# Mutating a minibinder against a phage minor tail protein

## The starting design

The starting design is a helical minibinder of 73 residues. Its target is a minor tail protein from Bclasvirinae, or possibly one domain of it.

Target sequence: MTQPTTVQWGVRQEVPIIPEGEMPEQIPAPAPINYEGMTEEQVAEAEAQQAIDYAAWNAVMATWYQDVLALIAEHDEWWQYTVATFPDEATAREQLALTREANRDNAFVRSVDLVTAPVITWTVVE

Starting binder: MNEDEFDLEELLELGKLAKQYKKMSKKEKRELKQRIQSFFAVMSPETYAYLKSSSGKYSNAFDELLKVLFFYP

The predicted pose of the binder on its target:
Amino acid sequence: MTQPTTVQWGVRQEVPIIPEGEMPEQIPAPAPINYEGMTEEQVAEAEAQQAIDYAAWNAVMATWYQDVLALIAEHDEWWQYTVATFPDEATAREQLALTREANRDNAFVRSVDLVTAPVITWTVVE
Amino acid sequence: MNEDEFDLEELLELGKLAKQYKKMSKKEKRELKQRIQSFFAVMSPETYAYLKSSSGKYSNAFDELLKVLFFYP
Repeated sequence: MTQPTTVQWGVRQEVPIIPEGEMPEQIPAPAPINYEGMTEEQVAEAEAQQAIDYAAWNAVMATWYQDVLALIAEHDEWWQYTVATFPDEATAREQLALTREANRDNAFVRSVDLVTAPVITWTVVE
Repeated sequence: MNEDEFDLEELLELGKLAKQYKKMSKKEKRELKQRIQSFFAVMSPETYAYLKSSSGKYSNAFDELLKVLFFYP
């Protein structure tokens, strides 16, 4: 049995949209080193300090990441669907499998589903 | 924020270069560090979260970049 041509096929992903102001405080990464005019000793010192700064930044960001996970888990109302459409069922099913695999361990994708919707058609009234 | 192919493609390229870091010249090491620093400077919290939650090539590449910045002279 052939599928109706009056439907479109899609892959739906459920992702969190965090309202402005609810995102935990952002921690900017350390600025790039400007090497211009530096001696070898100054470069070594700057790079040593950068390693310390990036380690500290990553530790803070790891805590931030856990806080974000806890936050989105508490707010089902922030989770929204996005849909990518495809020409036919076979293509959509291929993309479904790829999207599920790509997001297998991704806590920011809560569901991945195969979906359909009617194709919208316009009727002349005048 | 969108983590589209532009950011992810650069991440993978930087990750490949990061694996070769020890074999680079001093100039090449500095240039790679600057590219990684610039990549991180524009990273959104959402991008950081995506990279930490992902498995496979993107997460692995991200970890290699952190190694260059944290642990390699």

All structures and binding changes described here come from a computational model, and none has been observed experimentally.

The binder's second helix presents Lys26, Arg30 and Lys33 to target Glu40 and Glu47, while its Gln37 and Phe40 lie against target Tyr54. On the third helix, Pro45, Tyr48, Ala49 and Lys52 cover a patch around target Trp64 and Tyr65. Binder Ser53 and Ser55 hydrogen-bond to target Asn106 and Asp105, respectively. From the fourth helix, Leu69 and Phe70 also reach target Tyr54.

Each design mutates the parent sequence, meaning the best binder so far, and is compared with it.

## Design 1: Arg30Glu/Tyr48Arg/Leu66Tyr

Applied to the parent sequence, Arg30Glu/Tyr48Arg/Leu66Tyr is predicted to disfavor binding. No reliable bound structure emerges, so only the old contacts offer clues. Binder Arg30 pairs with target Glu40, which a glutamate could repel, and Tyr48 lies on target Trp57, Met61 and Trp64, a greasy place for a charge. Leu66 only grazes the target. Any of the mutations could be responsible.

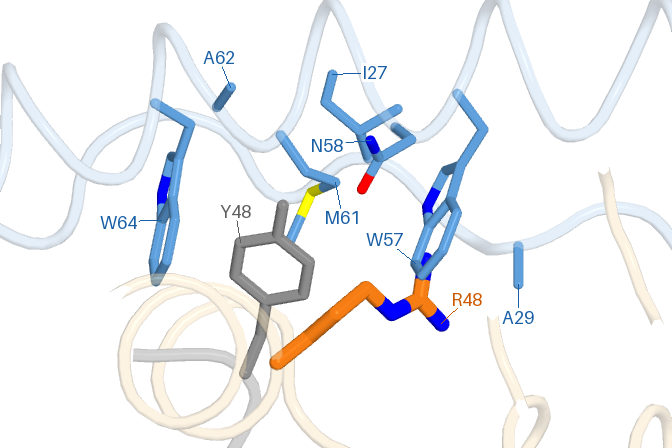
Tyr48Arg, laid onto the parent's pose near target Trp57, Met61 and Trp64, with the old side chain gray, the new one orange and target residues blue. Here and below, any dashes link polar atoms that lie close in one sampled model; the text counts only contacts that most of the models share.

## Design 2: Gln37Leu/Ala49Lys/Ser53Pro

Variant Gln37Leu/Ala49Lys/Ser53Pro behaves in the model as a compromised binder, and its placement is uncertain. Leucine cannot make Gln37's hydrogen bonds to target Gln50 and the Ile33 backbone. Lysine brings a charge to where Ala49 meets target Tyr65 and Phe108, and proline may distort the third helix. These possible costs cannot be separated.

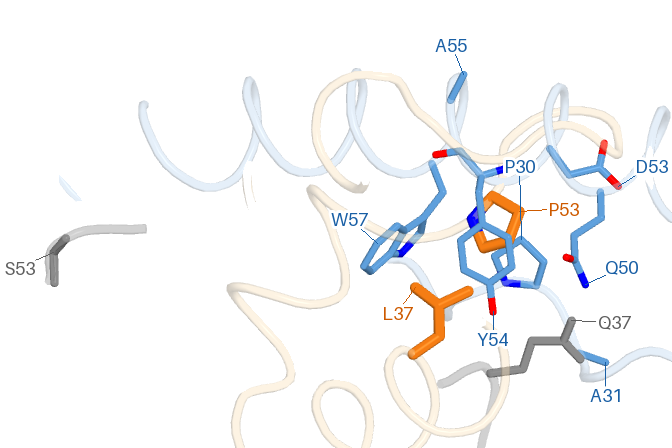
Gln37Leu and Ser53Pro, laid onto the parent's pose, with target Gln50, Tyr54 and Trp57.

## Design 3: Gln34Arg/Leu66Met

In the Gln34Arg/Leu66Met variant, predicted recognition of the target is intact. Arg34 still leans on target Tyr35 but lacks glutamine's hydrogen bond to the target Ile33 backbone. Met66 settles against target Asn58, which leucine only brushed, while binder Gln37 and Phe40 lose some packing. With no net gain, the parent sequence stays.

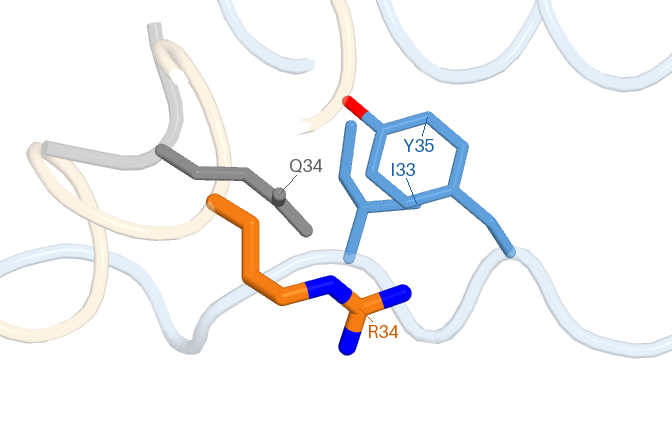
Gln34Arg beside target Ile33 and Tyr35.

## Design 4: Phe40Ile/Pro45Gly/Ser55Arg

If you make Phe40Ile/Pro45Gly/Ser55Arg in this binder, predicted binding goes up. Ile40 keeps phenylalanine's contacts with target Tyr54 and Trp57. Gly45 gives up proline's packing on target Gln26 and Trp64, but its backbone now hydrogen-bonds to Gln26. Arg55 only skims target Asp105, to which serine was hydrogen-bonded, although its charge may suit that acidic neighborhood. No single mutation can take the credit, and all three enter the parent sequence.

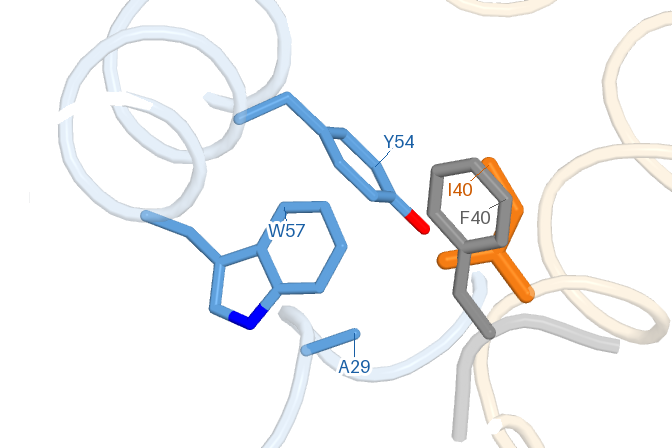
Phe40Ile with target Ala29, Tyr54 and Trp57.

## Design 5: Leu66Met/Leu69Tyr/Phe70Ala

Consider Leu66Met/Leu69Tyr/Phe70Ala. Relative to the parent sequence, computed affinity is sharply lowered, and the model cannot settle on a complex. Met66 was tolerated in Design 3, so suspicion falls on the other two. Tyrosine is bulkier than Leu69, which sits against target Tyr54, and alanine removes the ring that covered target Tyr54, Ala55 and Asn58.

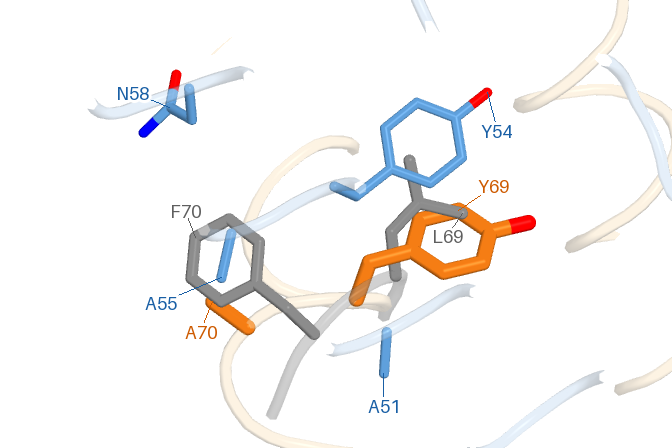
Leu69Tyr and Phe70Ala facing target Ala51, Tyr54, Ala55 and Asn58.

## Design 6: Gly45Leu

What is modeled here is Gly45Leu, and it appears to impair binding severely. The binder no longer docks convincingly. In the parent, the Gly45 backbone comes close enough to hydrogen-bond to target Gln26. Compact proline also fitted here, so leucine's projecting side chain probably needs more room than the site offers.

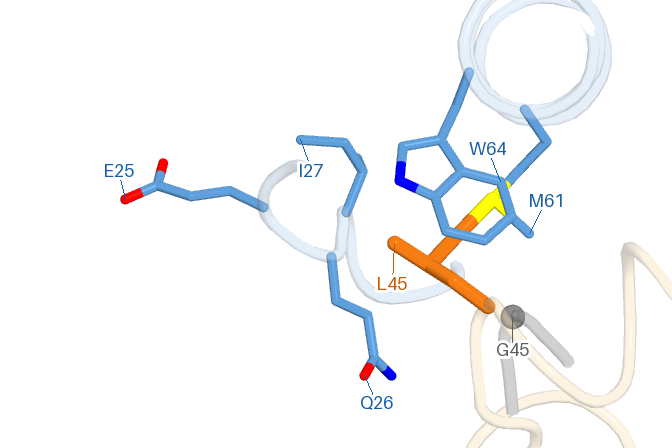
Gly45Leu among target Gln26, Ile27, Met61 and Trp64.

## Design 7: Lys26Asn/Glu46Gln

Applied to the parent sequence, Lys26Asn/Glu46Gln disfavors binding in the prediction and leaves the binder's position unresolved. Neutral asparagine cannot keep Lys26's salt bridge to target Glu40. Glu46 has only glancing contact with target Met23 and Trp64. The salt bridge is the more obvious loss, but neither mutation is tested alone.

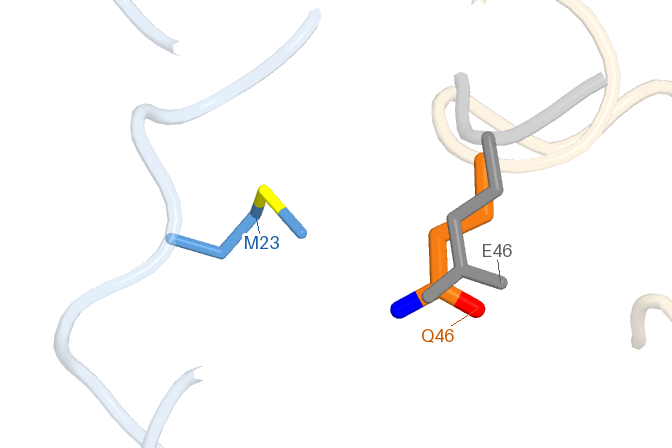
Glu46Gln near target Met23.

## Design 8: Leu69Lys

Variant Leu69Lys is predicted to be a badly compromised binder, and it yields no trustworthy complex. Binder Leu69 normally rests against the ring of target Tyr54. Lysine trades that branched, nonpolar shape for a flexible chain with a charged tip, which probably fits poorly and is costly to shield from water.

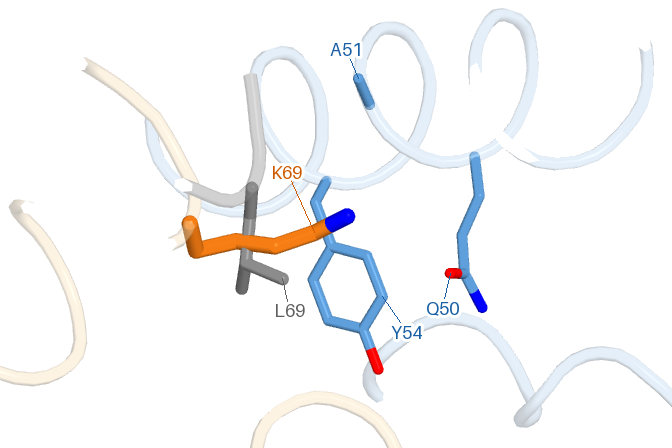
Leu69Lys beside target Gln50, Ala51 and Tyr54.

## Design 9: Arg30Met/Ala41Gln/Ala49Leu

In the Arg30Met/Ala41Gln/Ala49Leu variant, modeled recognition of the target is poorer. Met30 stays on target Tyr35 but loses arginine's salt bridges to target Glu40 and Glu47. Gln41 exchanges alanine's packing on target Pro32 for a hydrogen bond to the target Ala29 backbone. Leu49 extends beyond target Tyr65 and Phe108 to Met23, Trp64 and Val68. Wider contact does not guarantee a better design, though the companion mutations could be masking a benefit.

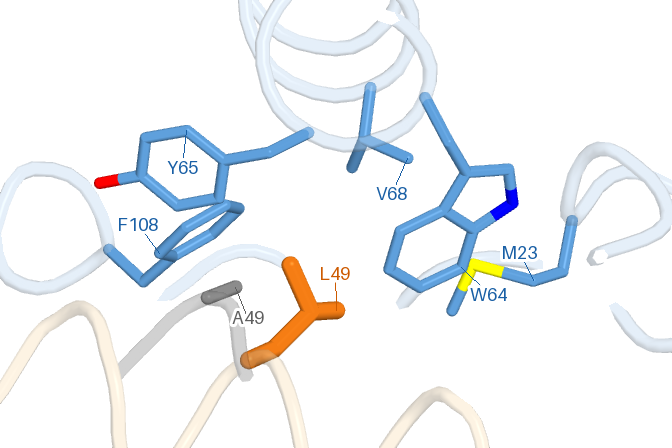
Ala49Leu with target Met23, Trp64, Tyr65, Val68 and Phe108.

## Design 10: Ala49Ile

If you make Ala49Ile in this binder, binding is expected to go up substantially. Isoleucine keeps alanine's contacts with target Tyr65 and Phe108 and adds Trp64. Binder Tyr48 shifts its contacts from target Trp57 and Asn58 toward Trp64 and Tyr65. The likely explanation is that a larger nonpolar side chain fills an aromatic pocket that alanine left partly empty. Ile49 joins the parent sequence.

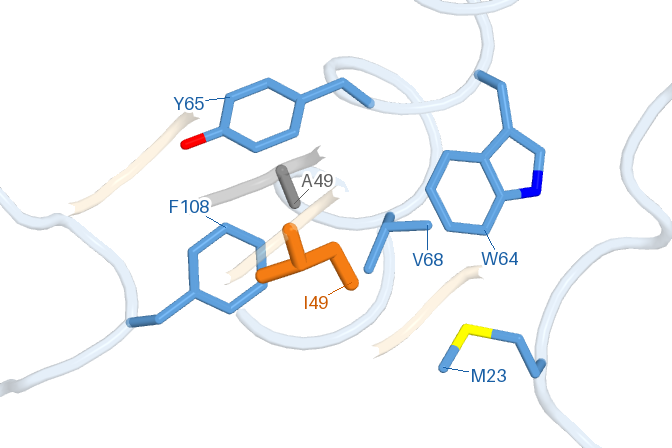
Ala49Ile amid target Trp64, Tyr65 and Phe108.

## Design 11: Lys52Tyr

Consider Lys52Tyr. Compared with the parent sequence, predicted affinity is lowered. Tyrosine lies against target Tyr65 as lysine did, and its backbone gains a hydrogen bond to that residue. Elsewhere, binder Tyr48 leaves target Trp64 and Ser53 loses its hydrogen bond to target Asn106, while Gln37 and Phe62 make new contacts. The rigid ring may unsettle its neighbors, but these mixed changes give no clear cause.

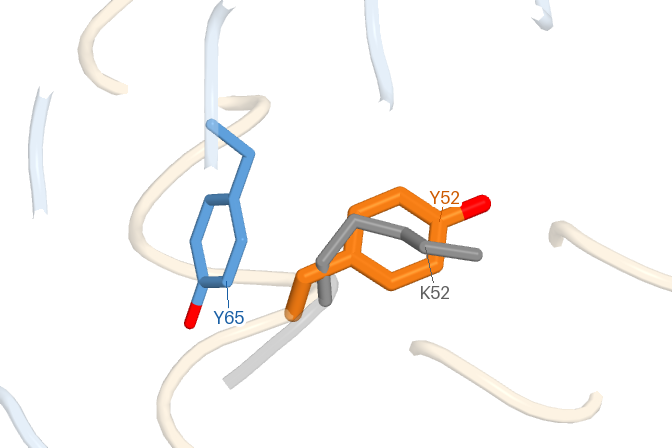
Lys52Tyr against target Tyr65.

## Design 12: Arg30Val/Gln37Asn/Phe70Ser

The model for Arg30Val/Gln37Asn/Phe70Ser suggests that binding is essentially unaffected. Val30 preserves the contact with target Tyr35. Asn37 loses target Gln50 but hydrogen-bonds to target Tyr54 and the Ala31 backbone. Ser70 still touches target Tyr54 and Ala55, though no longer Asn58. Either these positions are forgiving or gains offset losses, and the parent sequence is kept.

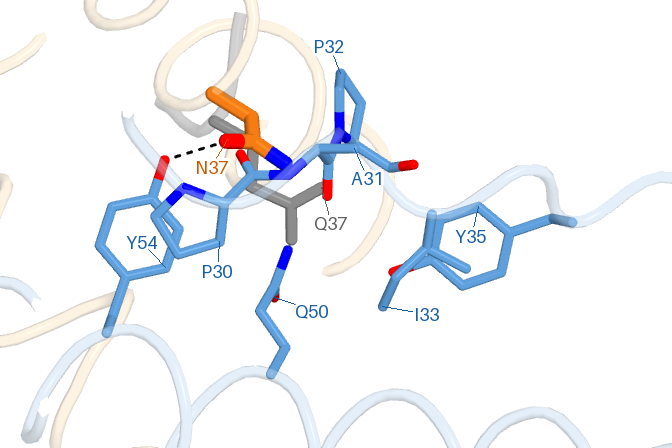
Gln37Asn with target Ala31, Pro32, Gln50 and Tyr54.

## Design 13: Ile49Ser/Leu69Phe

Applied to the parent sequence, Ile49Ser/Leu69Phe is predicted to disfavor binding strongly, with no dependable arrangement on the target. Small, polar serine cannot replace Ile49's packing among target Trp64, Tyr65 and Phe108. Phenylalanine may also fit less well than Leu69 against target Tyr54. Both positions have proved sensitive on their own, so either could contribute.

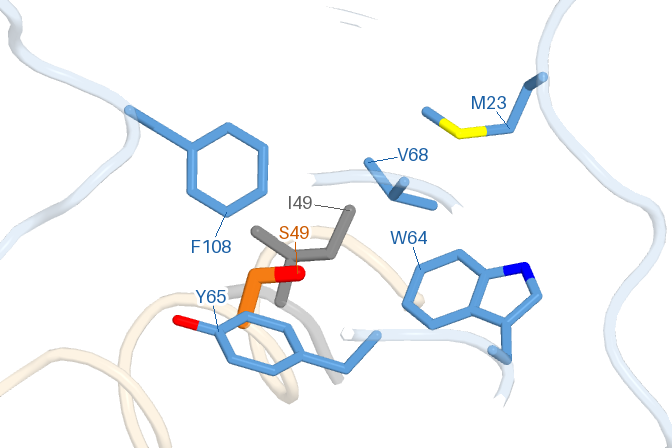
Ile49Ser with target Trp64, Tyr65 and Phe108.

## Design 14: Ser54Thr/Phe70Met

Variant Ser54Thr/Phe70Met behaves as an improved binder in the model. Where binder Ser54 had no consistent contact, threonine lightly touches target Ala102, Asn103 and Asn106, and neighboring Ser53 gains packing on Asn106. Met70 covers the same target Tyr54, Ala55 and Asn58 as phenylalanine, perhaps more adaptably. These small differences do not fully explain the gain. Both mutations are carried forward.

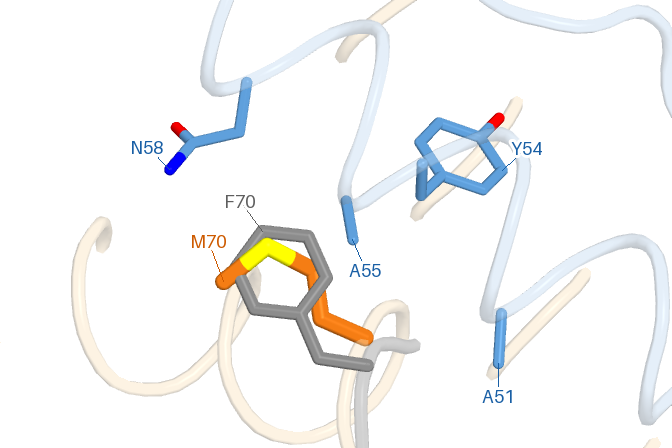
Phe70Met facing target Tyr54, Ala55 and Asn58.

## Design 15: Thr47Val/Ser53Gly

In the Thr47Val/Ser53Gly variant, computed recognition of the target is about unchanged. Binder position 47 makes no lasting target contact with either side chain. Gly53 gives up serine's hydrogen bond to target Asn106 and most of its packing there and on Tyr65, so those contacts seem dispensable in this setting. The parent sequence remains.

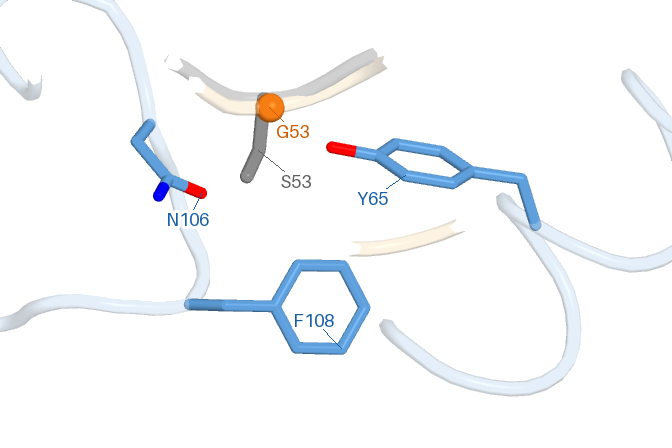
Ser53Gly near target Tyr65, Asn106 and Phe108.

## Design 16: Arg30Leu/Ile40Val/Ser53Asp

If you make Arg30Leu/Ile40Val/Ser53Asp in this binder, predicted binding goes down steeply. Leu30 keeps target Tyr35 but loses the salt bridge to target Glu47. Val40 retains target Trp57 and adds Tyr54. Asp53 hydrogen-bonds to target Tyr65 instead of Asn106 and presses against Phe108, while binder Arg55 loses a salt bridge to target Glu101. Since valine was tolerated at position 30 and glycine at 53, a negative charge between aromatic and acidic target residues is a plausible cause, though it is not isolated.

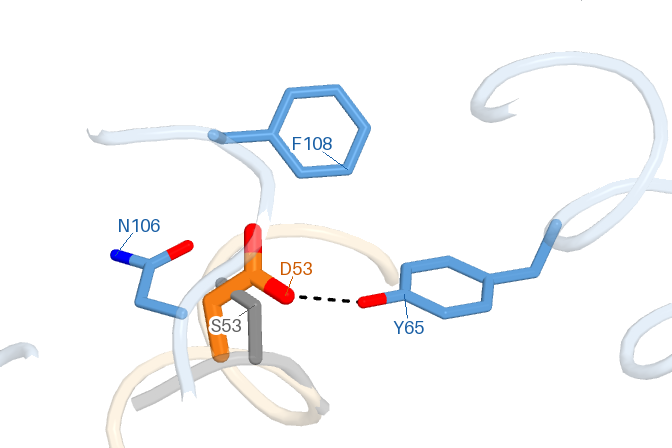
Ser53Asp with target Tyr65, Asn106 and Phe108.

## The best design

Design 14 is the best overall, carrying Phe40Ile/Pro45Gly/Ala49Ile/Ser54Thr/Ser55Arg/Phe70Met. It is predicted to bind far better than the starting design, and its interface is modeled with confidence.

Final binder: MNEDEFDLEELLELGKLAKQYKKMSKKEKRELKQRIQSFIAVMSGETYIYLKSTRGKYSNAFDELLKVLMFYP

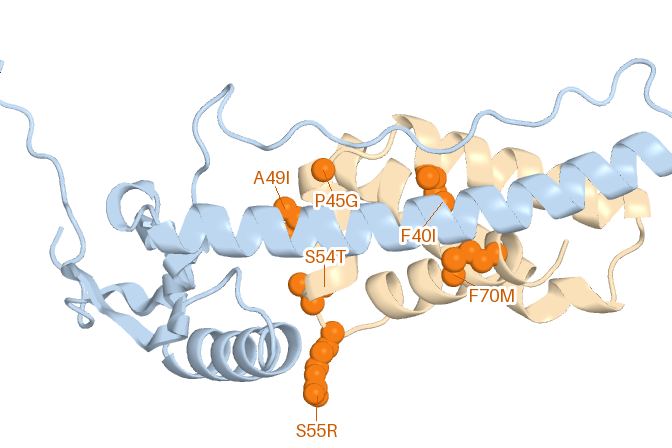
The whole final complex, with the target pale blue, the binder pale orange and the side chains that differ from the start as orange spheres.

## What this target wants from a binder

The predictions favor nonpolar packing on two aromatic patches. At target Trp64, Tyr65 and Phe108, binder position 49 does best with isoleucine, the clearest single gain, flanked by Tyr48 and Lys52. Around target Tyr54 and Trp57, they favor leucine at 69 and accommodate isoleucine at 40 and methionine at 70. Position 45 should stay compact, with glycine allowing a backbone hydrogen bond to target Gln26.

Polar contacts surround these patches. In the final model, binder Arg30 and Lys33 pair with target Glu47, Arg55 pairs with target Glu101 and Asp105, and Gln37 hydrogen-bonds to target Gln50. Some are replaceable: designs with Val30 and Asn37, or with Gly53, hold level.

The predictions argue most directly against leucine at 45, lysine at 69 and tyrosine at 52. Less certainly, because these come with other mutations, they also discourage polar or charged residues at 49, aromatic rings at 69, proline at 53, and acidic residues at 30 or 53.